# Designing an antibody Fv against a COX assembly protein homolog

The target was COX assembly mitochondrial protein homolog isoform X2 from Oscarella lobularis, possibly just one domain of it.

Target sequence: MSVVLPDGKLRRVEEDVLIPKIMREEAMKRCDKHVQAFIECCKGRTVTMAFKCRKENKDMKNCLVTNFQDPALFEECKKRYLNDREAFQEKHRNQNS

Starting Fv, numbered sequentially along each chain: VH: EVQLVQSGPEVKKPGASIKVSCRASGYTDDKSYITWVRQAPGQGLEWMGWIHAGNGNTNSAQKFQGRVTMTTDTSTSTAYMEVRSLRSDDTAVYYCARGEVSSNGGLSLKYWGQGTLVTVSS VL: DIVMTQSPLSLPVTLGQPASISCRSSRGLIFFFGVIFLNWFQQRPGQSPRRLIHNMSNRDSGVPDRFSGSGSRTDFTLKISRVEAEDVGVYYCMQDRPFAQTFGQGTKVEIK

Structure prediction before any mutation:
């Protein structure tokens, strides 16, 4: 157990699953007003919901996708993740020495 | 619809730089990404990078980082891409393409310029 | 970086017959909110590339319905149901999972 992963490089699961999960959470937070507007529009509507709430749905989706495509958000989430990983790797390196 | 018109072909010596322009005709907004793709003779398409017209954020392929600069001028709807320290293997057709910031793909390359041939020879 | 591998690299076809081009990504391209980071482009001889398909299966405006895209997680297919003479050219898949973009090697379609 002496393998030490290079600092700053991402494993496939980190790039594909872990960081995107953090980004999804952050995008939902940033878009909360749009999410709430869609939820409010949908209340008490069943027959006409798709027609009556198309704009709110589109606005919400556009906000979420725009944030997910934002390189600054990715770097923020990557930094958070790497800080946590560094703490884990520090423990692992001490075990191997 | 948006049309992208690029600057004309150029011949450069190794070590020089080239600045290719890409002007959008028709209405565009400041939420567009402009992507640069090159194609060496007889080869496939190679992504170089993109710039967001509204905020100036960029991303470039690692092989071009440090020698490619992308800029925009929103008042003229023109994007620029500069490659410094040209080498003979930079000979290619350089394309600009405009992506939409939309719910279905973000940086998609819907509109393409006509291409700019850059020949690097000694 | 995500590697996109196309097959075949050369595809001679008979007019009026179907054609199929495969593209494999080294990483999953399916994302939240129904976003799929896979696109198809056509480059006719001497022309700029033209987007045919975005989001794996959505045809662009003005693209004939003989073109269709499909796939799953990492395996994607472009189909032409009946090849016409104007379909000659090189076809590229492209991934645009944030924030890099990567093209496949291209598939040259030509009429036998």
């Amino acid at each position: 157990m002496s393998v030490v992963l290079p600092d700053g490089k991402l494993r496939r699961v980190e790039e594909d699953v872990l960081i995107p999960k953090i980004m999804r959470e952050e995008a939902m937070k940033r878009c909360d007003k749009h999410v709430q507007a869609f939820i409010e529009c949908c209340k008490g509507r069943t027959v006409t919901m798709a027609f009556k709430c198309r704009k709110e749905n589109k606005d919400m989706k556009n906000c979420l996708v725009t944030n997910f495509q934002d390189p600054a958000l990715f770097e923020e989430c990557k930094k958070r993740y790497l800080n946590d990983r560094e703490a884990f790797q520090e423990k692992h390196r001490n075990q191997n020495s | 619809e948006v049309q992208l018109v690029q600057s004309g072909p150029e011949v450069k010596k190794p070590g020089a730089s080239i600045k290719v322009s890409c002007r959008a005709s028709g209405y565009t907004d400041d939420k567009s990404y402009i992507t640069w793709v090159r194609q060496a003779p007889g080869q496939g398409l190679e992504w170089m990078g993109w710039i967001h017209a509204g905020n100036g954020n960029t991303n470039s392929a690692q092989k071009f980082q440090g020698r490619v600069t992308m800029t925009t001028d929103t008042s003229t709807s023109t994007a620029y891409m500069e490659v410094r320290s040209l080498r003979s293997d930079d000979t290619a057709v350089y394309y600009c393409a405009r992506g939409e910031v939309s719910s279905n793909g973000g940086l998609s390359l819907k509109y393409w310029g006509q291409g700019t041939l850059v020949t690097v020879s000694s | 970086d995500i590697v996109m591998t196309q097959s075949p690299l050369s595809l001679p076809v008979t007019l009026g017959q179907p054609a199929s081009i495969s593209c494999r990504s080294s990483r999953g391209l399916i994302f939240f909110f129904g976003v799929i980071f896979l696109n198809w482009f056509q480059q006719r001889p001497g022309q700029s590339p033209r987007r045919l398909i975005h989001n794996m299966s959505n045809r662009d405006s003005g693209v004939p319905d003989r073109f269709s895209g499909s796939g799953s997680r990492t395996d994607f297919t472009l189909k032409i149901s009946r090849v016409e003479a104007e379909d000659v050219g090189v076809y590229y898949c492209m991934q645009d999972r944030p924030f890099a973009q990567t093209f496949g090697q291209g598939t040259k379609v030509e009429i036998k």

Every structure and binding outcome here was computed, and none was measured.

## The L1, L3 and H1 loops

The first candidate combined light Arg27→Asn in CDR-L1 with light Phe99→Leu in CDR-L3, and was inferior by the score. Neither it nor the starting design, which served as the baseline, could be placed reliably on the target, so contacts offered no explanation.

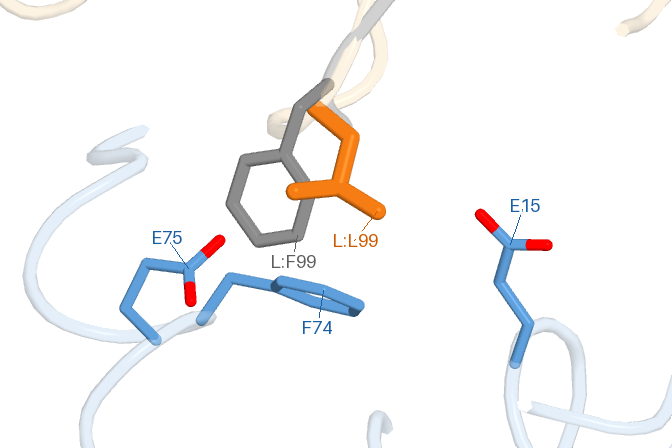
Light Phe99→Leu near target Glu15, Phe74 and Glu75, with the old binder overlaid on the new pose (old side chain gray, new one orange, target residues blue). The close-ups each come from a single predicted structure, whose polar contacts are dashed; the text follows the consensus of the predictions, so the two can differ.

Light Arg27→Tyr, tried alone, was predicted to bind more weakly. An aromatic ring replaced a positive charge, and the binding position stayed uncertain.

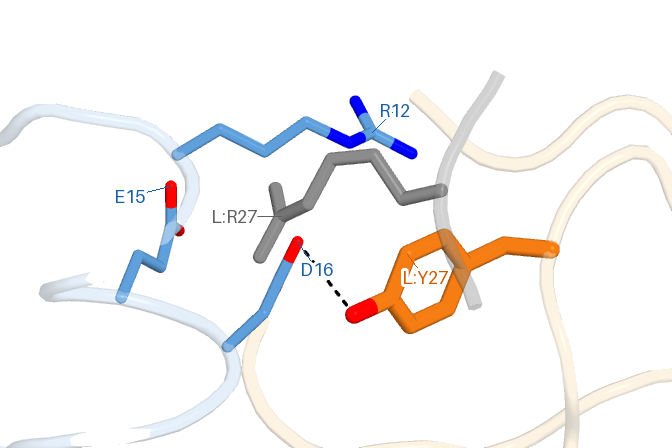
Light Arg27→Tyr with target Arg12, Glu15 and Asp16.

When light Arg27→Tyr was paired with heavy Tyr33→Trp in CDR-H1, predicted affinity fell below the baseline. No dependable pose emerged, and the two effects could not be separated.

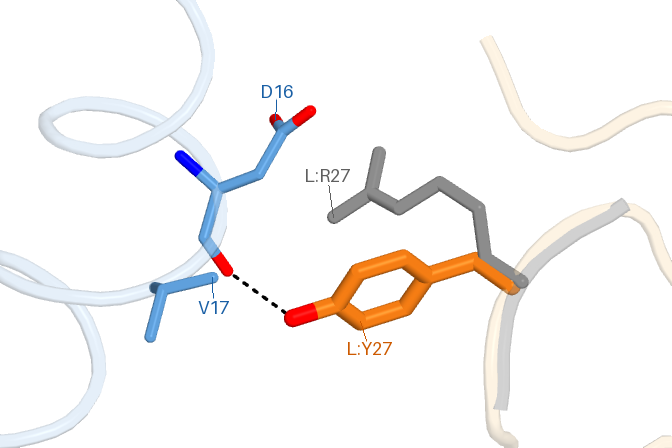
Light Arg27→Tyr near target Asp16 and Val17, with the old binder overlaid on the new pose.

Light Arg27→Thr was inferior by the score, again without a settled pose. Every candidate lacking this arginine had fared worse, which suggested that its charge or reach mattered. The starting design remained the baseline.

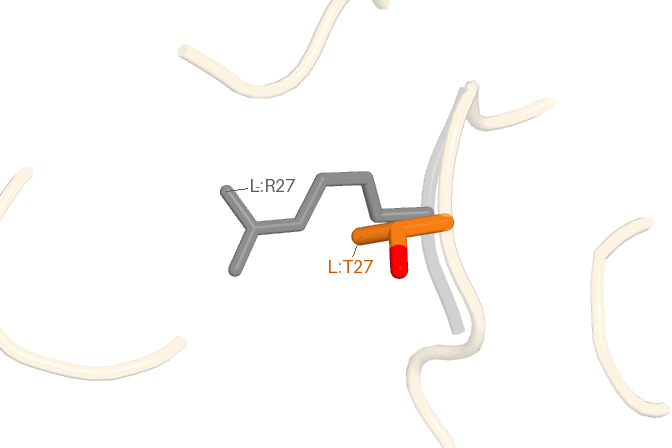
Light Arg27→Thr, with no target residue close enough to be drawn.

With light Phe99→His, predicted affinity rose, and this candidate became the baseline. The model now placed the Fv with confidence: light His99 hydrogen-bonded to target Glu15 and lay against both Glu15 and Phe74. Histidine offers a flat ring together with polar nitrogens, which plausibly suited a spot with both an acidic and an aromatic neighbour.

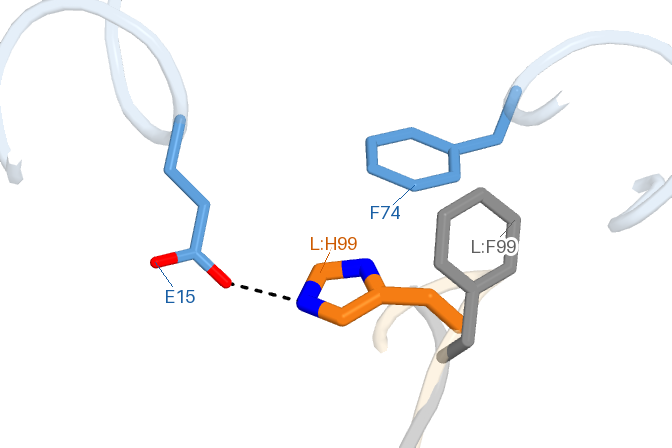
Light Phe99→His with target Glu15 and Phe74, the old binder overlaid on the new pose.

On this baseline, light Arg27→Tyr was predicted to bind more weakly. The arginine had formed salt bridges with target Glu15 and Asp16, while resting against the like-charged target Arg12. With tyrosine, the pose became uncertain. Pairing with two acids apparently outweighed any repulsion, and light Arg27 stayed.

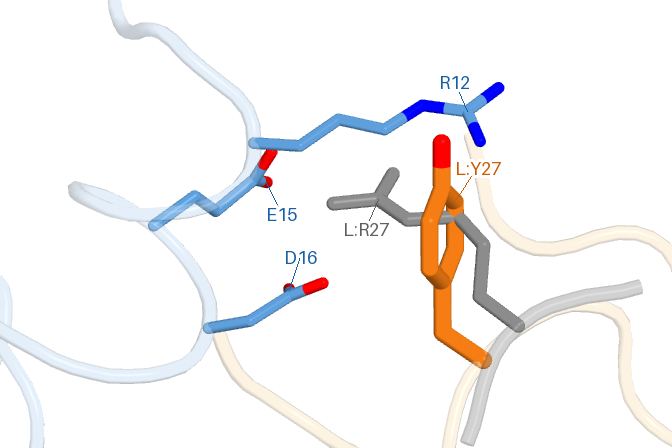
Light Arg27→Tyr with target Arg12, Glu15 and Asp16, the variant overlaid on the earlier pose.

Heavy Tyr33→Lys was superior by the score and was carried forward. The contacts did not explain this. The tyrosine had hydrogen-bonded to target Asp70 and the backbone of Ala72, and had packed against Pro71. Lysine only grazed Pro71, and heavy Leu107 lost its hold on that proline too.

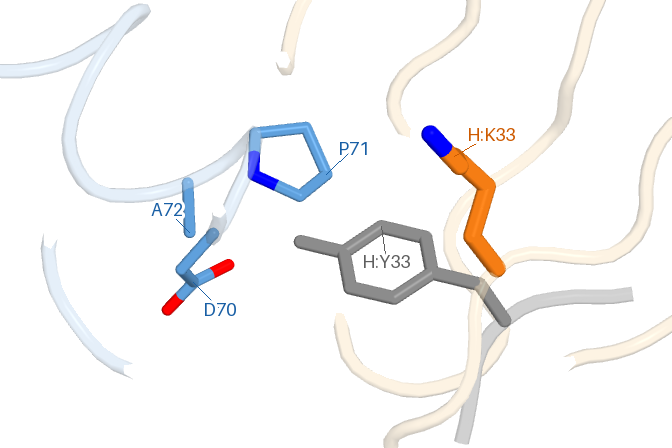
Heavy Tyr33→Lys with target Asp70, Pro71 and Ala72.

## The L1 loop and the second CDRs

Predicted affinity fell with light Val35→Ile in CDR-L1, and valine was retained. Both side chains sat against target Val65, so the extra carbon found no new partner. The site may have been snug already, although the contacts showed no clear cause.

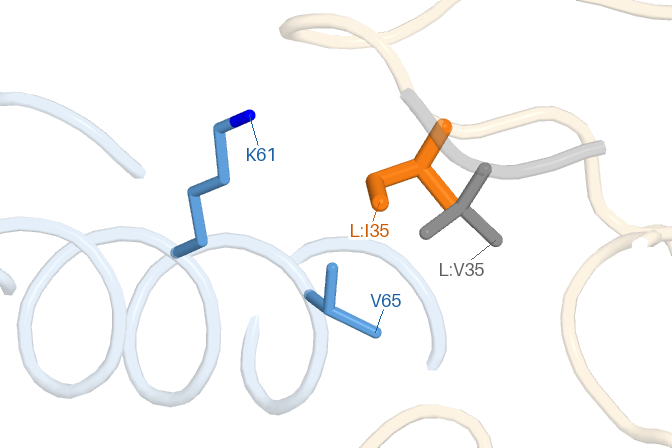
Light Val35→Ile with target Lys61 and Val65.

The next candidate joined heavy Asn55→Phe in CDR-H2 to light Asn55→Leu in CDR-L2, and was inferior by the score. Glancing contacts became firmer: heavy Phe55 packed against target Ala72, and light Leu55 against Val65. The backbone of light Phe33 also gained a hydrogen bond to target Lys61.

However, light Arg27 and Arg97 both lost salt bridges to target Glu15, and light Ile30 left target Pro20. The local gains may have cost more elsewhere than they returned. Neither replacement was kept.

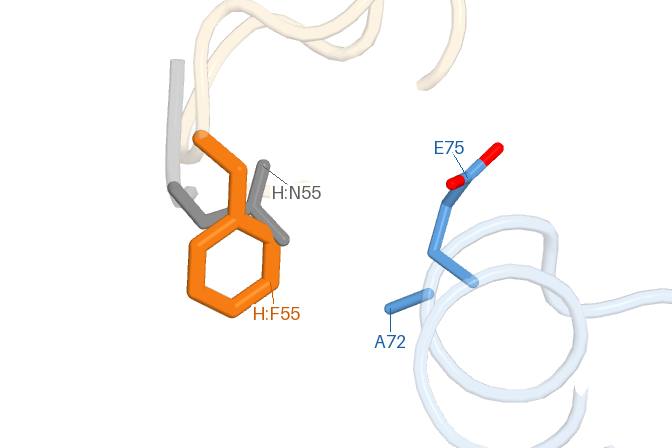
Heavy Asn55→Phe with target Ala72 and Glu75.

Light Ile30→Leu was predicted to bind far more weakly and was discarded. Isoleucine had rested on target Pro20 and Phe68, whereas the leucine variant had no reliable pose. The two residues are isomers, so shape was the likely issue: isoleucine branches closer to the backbone, which can affect both packing and loop conformation.

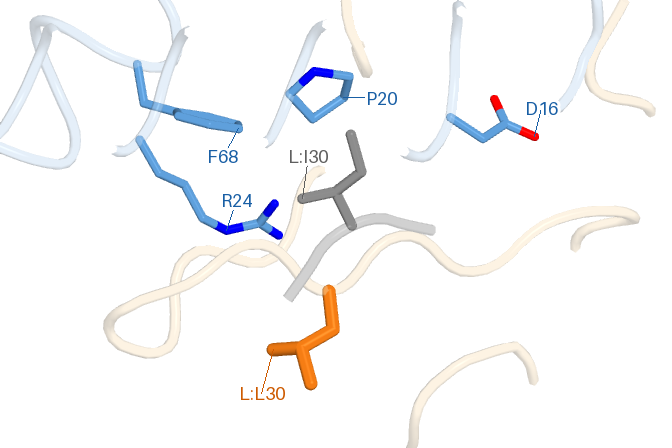
Light Ile30→Leu with target Asp16, Pro20, Arg24 and Phe68, the variant overlaid on the earlier pose.

## The L1, L3 and H3 loops

Predicted affinity fell sharply with light Phe33→Val, so the baseline stood. The phenylalanine had covered target Met28 and Leu64, hydrophobic residues on two helical stretches, and without it the model could not place the Fv confidently. Valine was probably too short to span them.

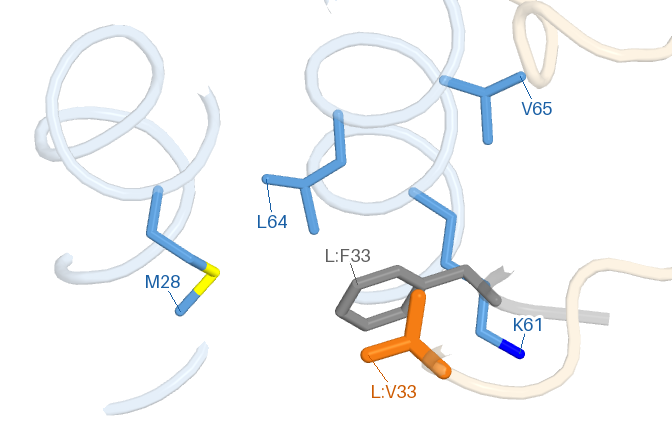
Light Phe33→Val with target Met28, Lys61, Leu64 and Val65.

Heavy Gly106→Tyr in CDR-H3, together with light Phe33→Trp, was superior by the score and gave a new baseline. Light Trp33 kept target Met28 and Leu64 and added Arg24, Ala27 and Phe68, as might be expected of a broader ring. Heavy Gly106 had only brushed target Gln69, whereas Tyr106 hydrogen-bonded to it through its own backbone.

The L1 contacts also shifted. Light Phe31 took over target Pro20 and Phe68 from light Ile30, while light Phe32 gained Pro20 and gave up Leu64. Neither replacement was tried alone, so the credit could not be divided.

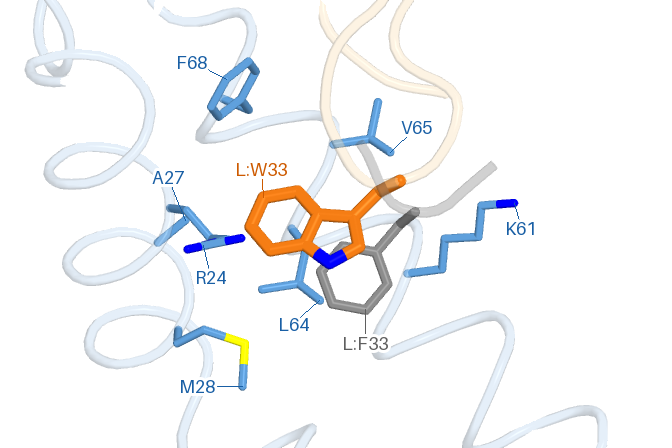
Light Phe33→Trp with target Arg24, Ala27, Met28, Leu64 and Phe68.

Light Arg97→Ser in CDR-L3 was far inferior by the score and was dropped. The arginine had made a salt bridge with target Asp16 and a hydrogen bond to the backbone of Glu15. With serine, which is short and neutral, no dependable pose remained. This acidic patch seemed to need a long, positive partner.

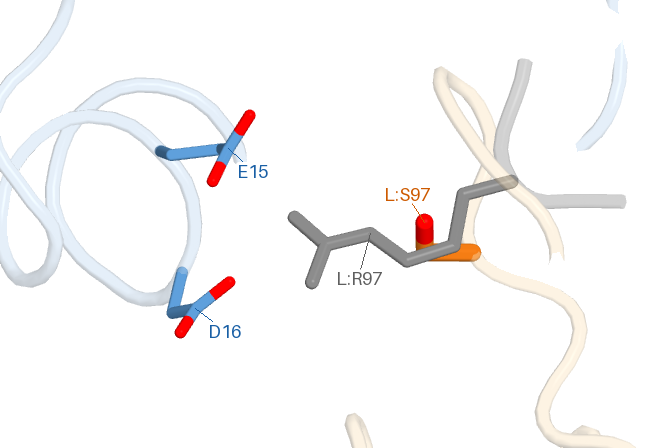
Light Arg97→Ser with target Glu15 and Asp16.

A candidate carrying light Phe32→Tyr and light Trp33→Met was predicted to bind more weakly. Light Tyr32 kept target Arg24 and Phe68 but traded Pro20 and Lys21 for Leu64 and Val65. Of the tryptophan's five partners, light Met33 kept only Leu64, while picking up Lys61 and Val65.

Light Ile30 and Phe37 gained packing, and light Arg97 a salt bridge to target Glu15, but light Phe31 lost its contacts and heavy Tyr106 its hydrogen bond. The loop appeared to have slid away from target Pro20 and Met28. Either replacement could have been responsible, and both were set aside.

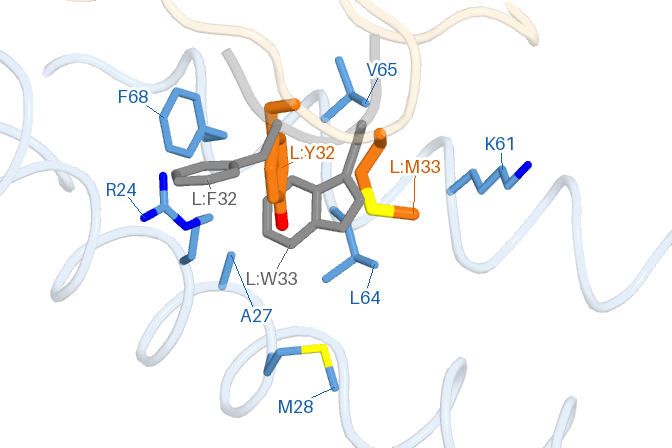
Light Trp33→Met and light Phe32→Tyr with target Arg24, Met28, Lys61, Leu64, Val65 and Phe68.

## The heavy-chain loops and light position 99

Heavy Lys33→Tyr combined with light His99→Ile was predicted to bind more tightly, and both were carried forward. Heavy Lys33 had by then been packing against target Pro71 alone. The restored tyrosine kept that contact and recovered its hydrogen bonds to Asp70 and the Ala72 backbone. Light His99 had been touching only target Phe74, whereas Ile99 reached Pro71, Phe74 and Glu75.

Heavy Leu107 returned to target Pro71, although heavy Tyr106 lost its backbone hydrogen bond. Fuller burial of the proline may have helped. Since lysine had earlier outperformed tyrosine, the gain could not simply be assigned to heavy position 33.

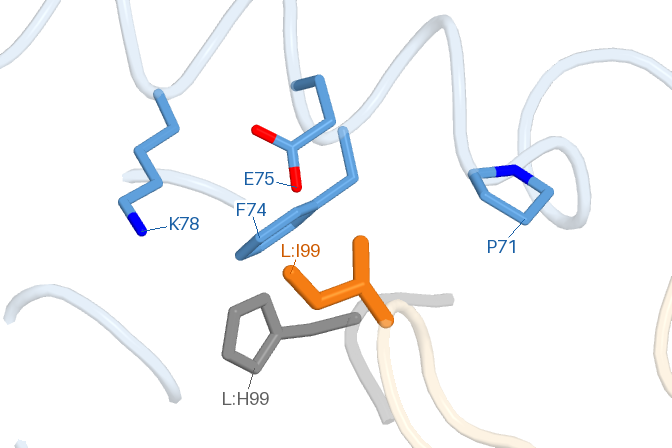
Light His99→Ile with target Pro71, Phe74, Glu75 and Lys78.

Heavy Asn57→Met in CDR-H2 left predicted affinity about level, and the baseline was kept. Asparagine had made no lasting contact, while methionine reached target Ala72 and Glu75. Meanwhile light Ile99 exchanged target Pro71 and Glu75 for Glu15, and light Arg97 lost its packing against Asp16. Gains and losses seemed to cancel.

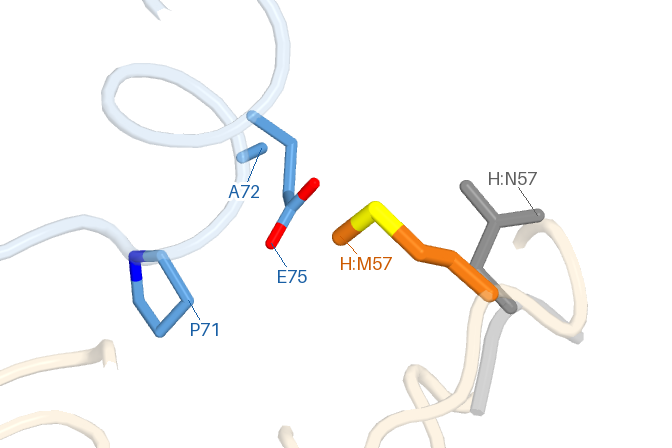
Heavy Asn57→Met with target Pro71, Ala72 and Glu75.

Heavy Asn104→Gly with heavy Gly105→Ser was roughly equal by the score and was not adopted. Heavy position 104 skimmed target Gln69 either way. Heavy Ser105 packed against Gln69 more closely than glycine had, and heavy Val101 gained target Thr66, but heavy Tyr106 lost its packing against Gln69. Contact was apparently just redistributed along the loop.

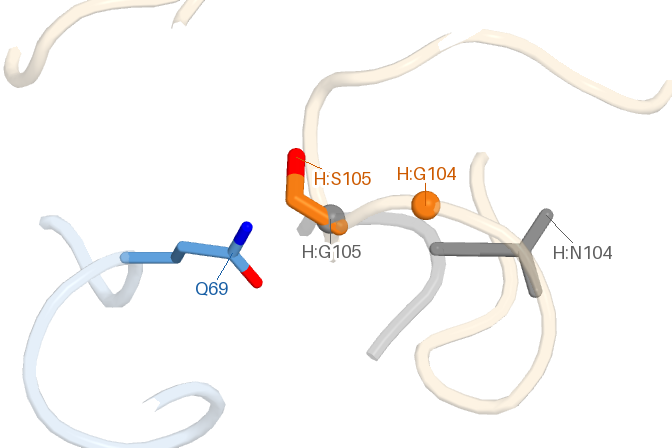
Heavy Asn104→Gly and heavy Gly105→Ser with target Gln69.

## What the target wanted from a binder

The best design was the baseline carrying heavy Gly106→Tyr, light Phe33→Trp and light Phe99→Ile, with heavy Tyr33 back as it began. It was far superior to the start by the score, and its interface was modelled with confidence.

Final sequence: VH: EVQLVQSGPEVKKPGASIKVSCRASGYTDDKSYITWVRQAPGQGLEWMGWIHAGNGNTNSAQKFQGRVTMTTDTSTSTAYMEVRSLRSDDTAVYYCARGEVSSNGYLSLKYWGQGTLVTVSS VL: DIVMTQSPLSLPVTLGQPASISCRSSRGLIFFWGVIFLNWFQQRPGQSPRRLIHNMSNRDSGVPDRFSGSGSRTDFTLKISRVEAEDVGVYYCMQDRPIAQTFGQGTKVEIK

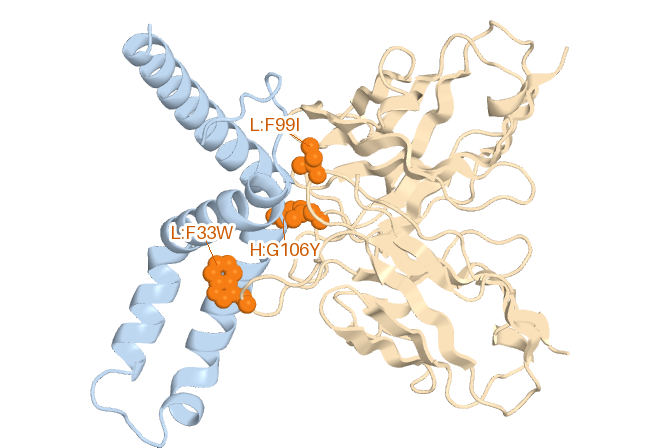
The whole final complex, with the target pale blue, the binder pale orange and side chains that differ from the start as orange spheres.

The predictions favored three features. The first was long, positive side chains at light 27 and 97, facing target Glu15 and Asp16.

The second was an aromatic L1 loop spread across the target's helices. Light Phe31, Phe32, Trp33 and Phe37, along with the smaller Val35, surrounded target Phe68 and extended to Pro20, Arg24, Met28, Leu64 and Val65. A large ring suited light 33.

The third was close packing around target Pro71, supplied by heavy Tyr33, Trp50, Tyr106 and Leu107 and by light Pro98 and Ile99. The last two also covered target Phe74. This region allowed more than one solution, since histidine at light 99 and lysine at heavy 33 had each helped on earlier baselines.

The predictions argued against removing either arginine, shrinking light 33, or assuming that swaps such as light Ile30→Leu and Val35→Ile were harmless. They also gave no reward for extra CDR-H2 packing when it came at the expense of contacts elsewhere.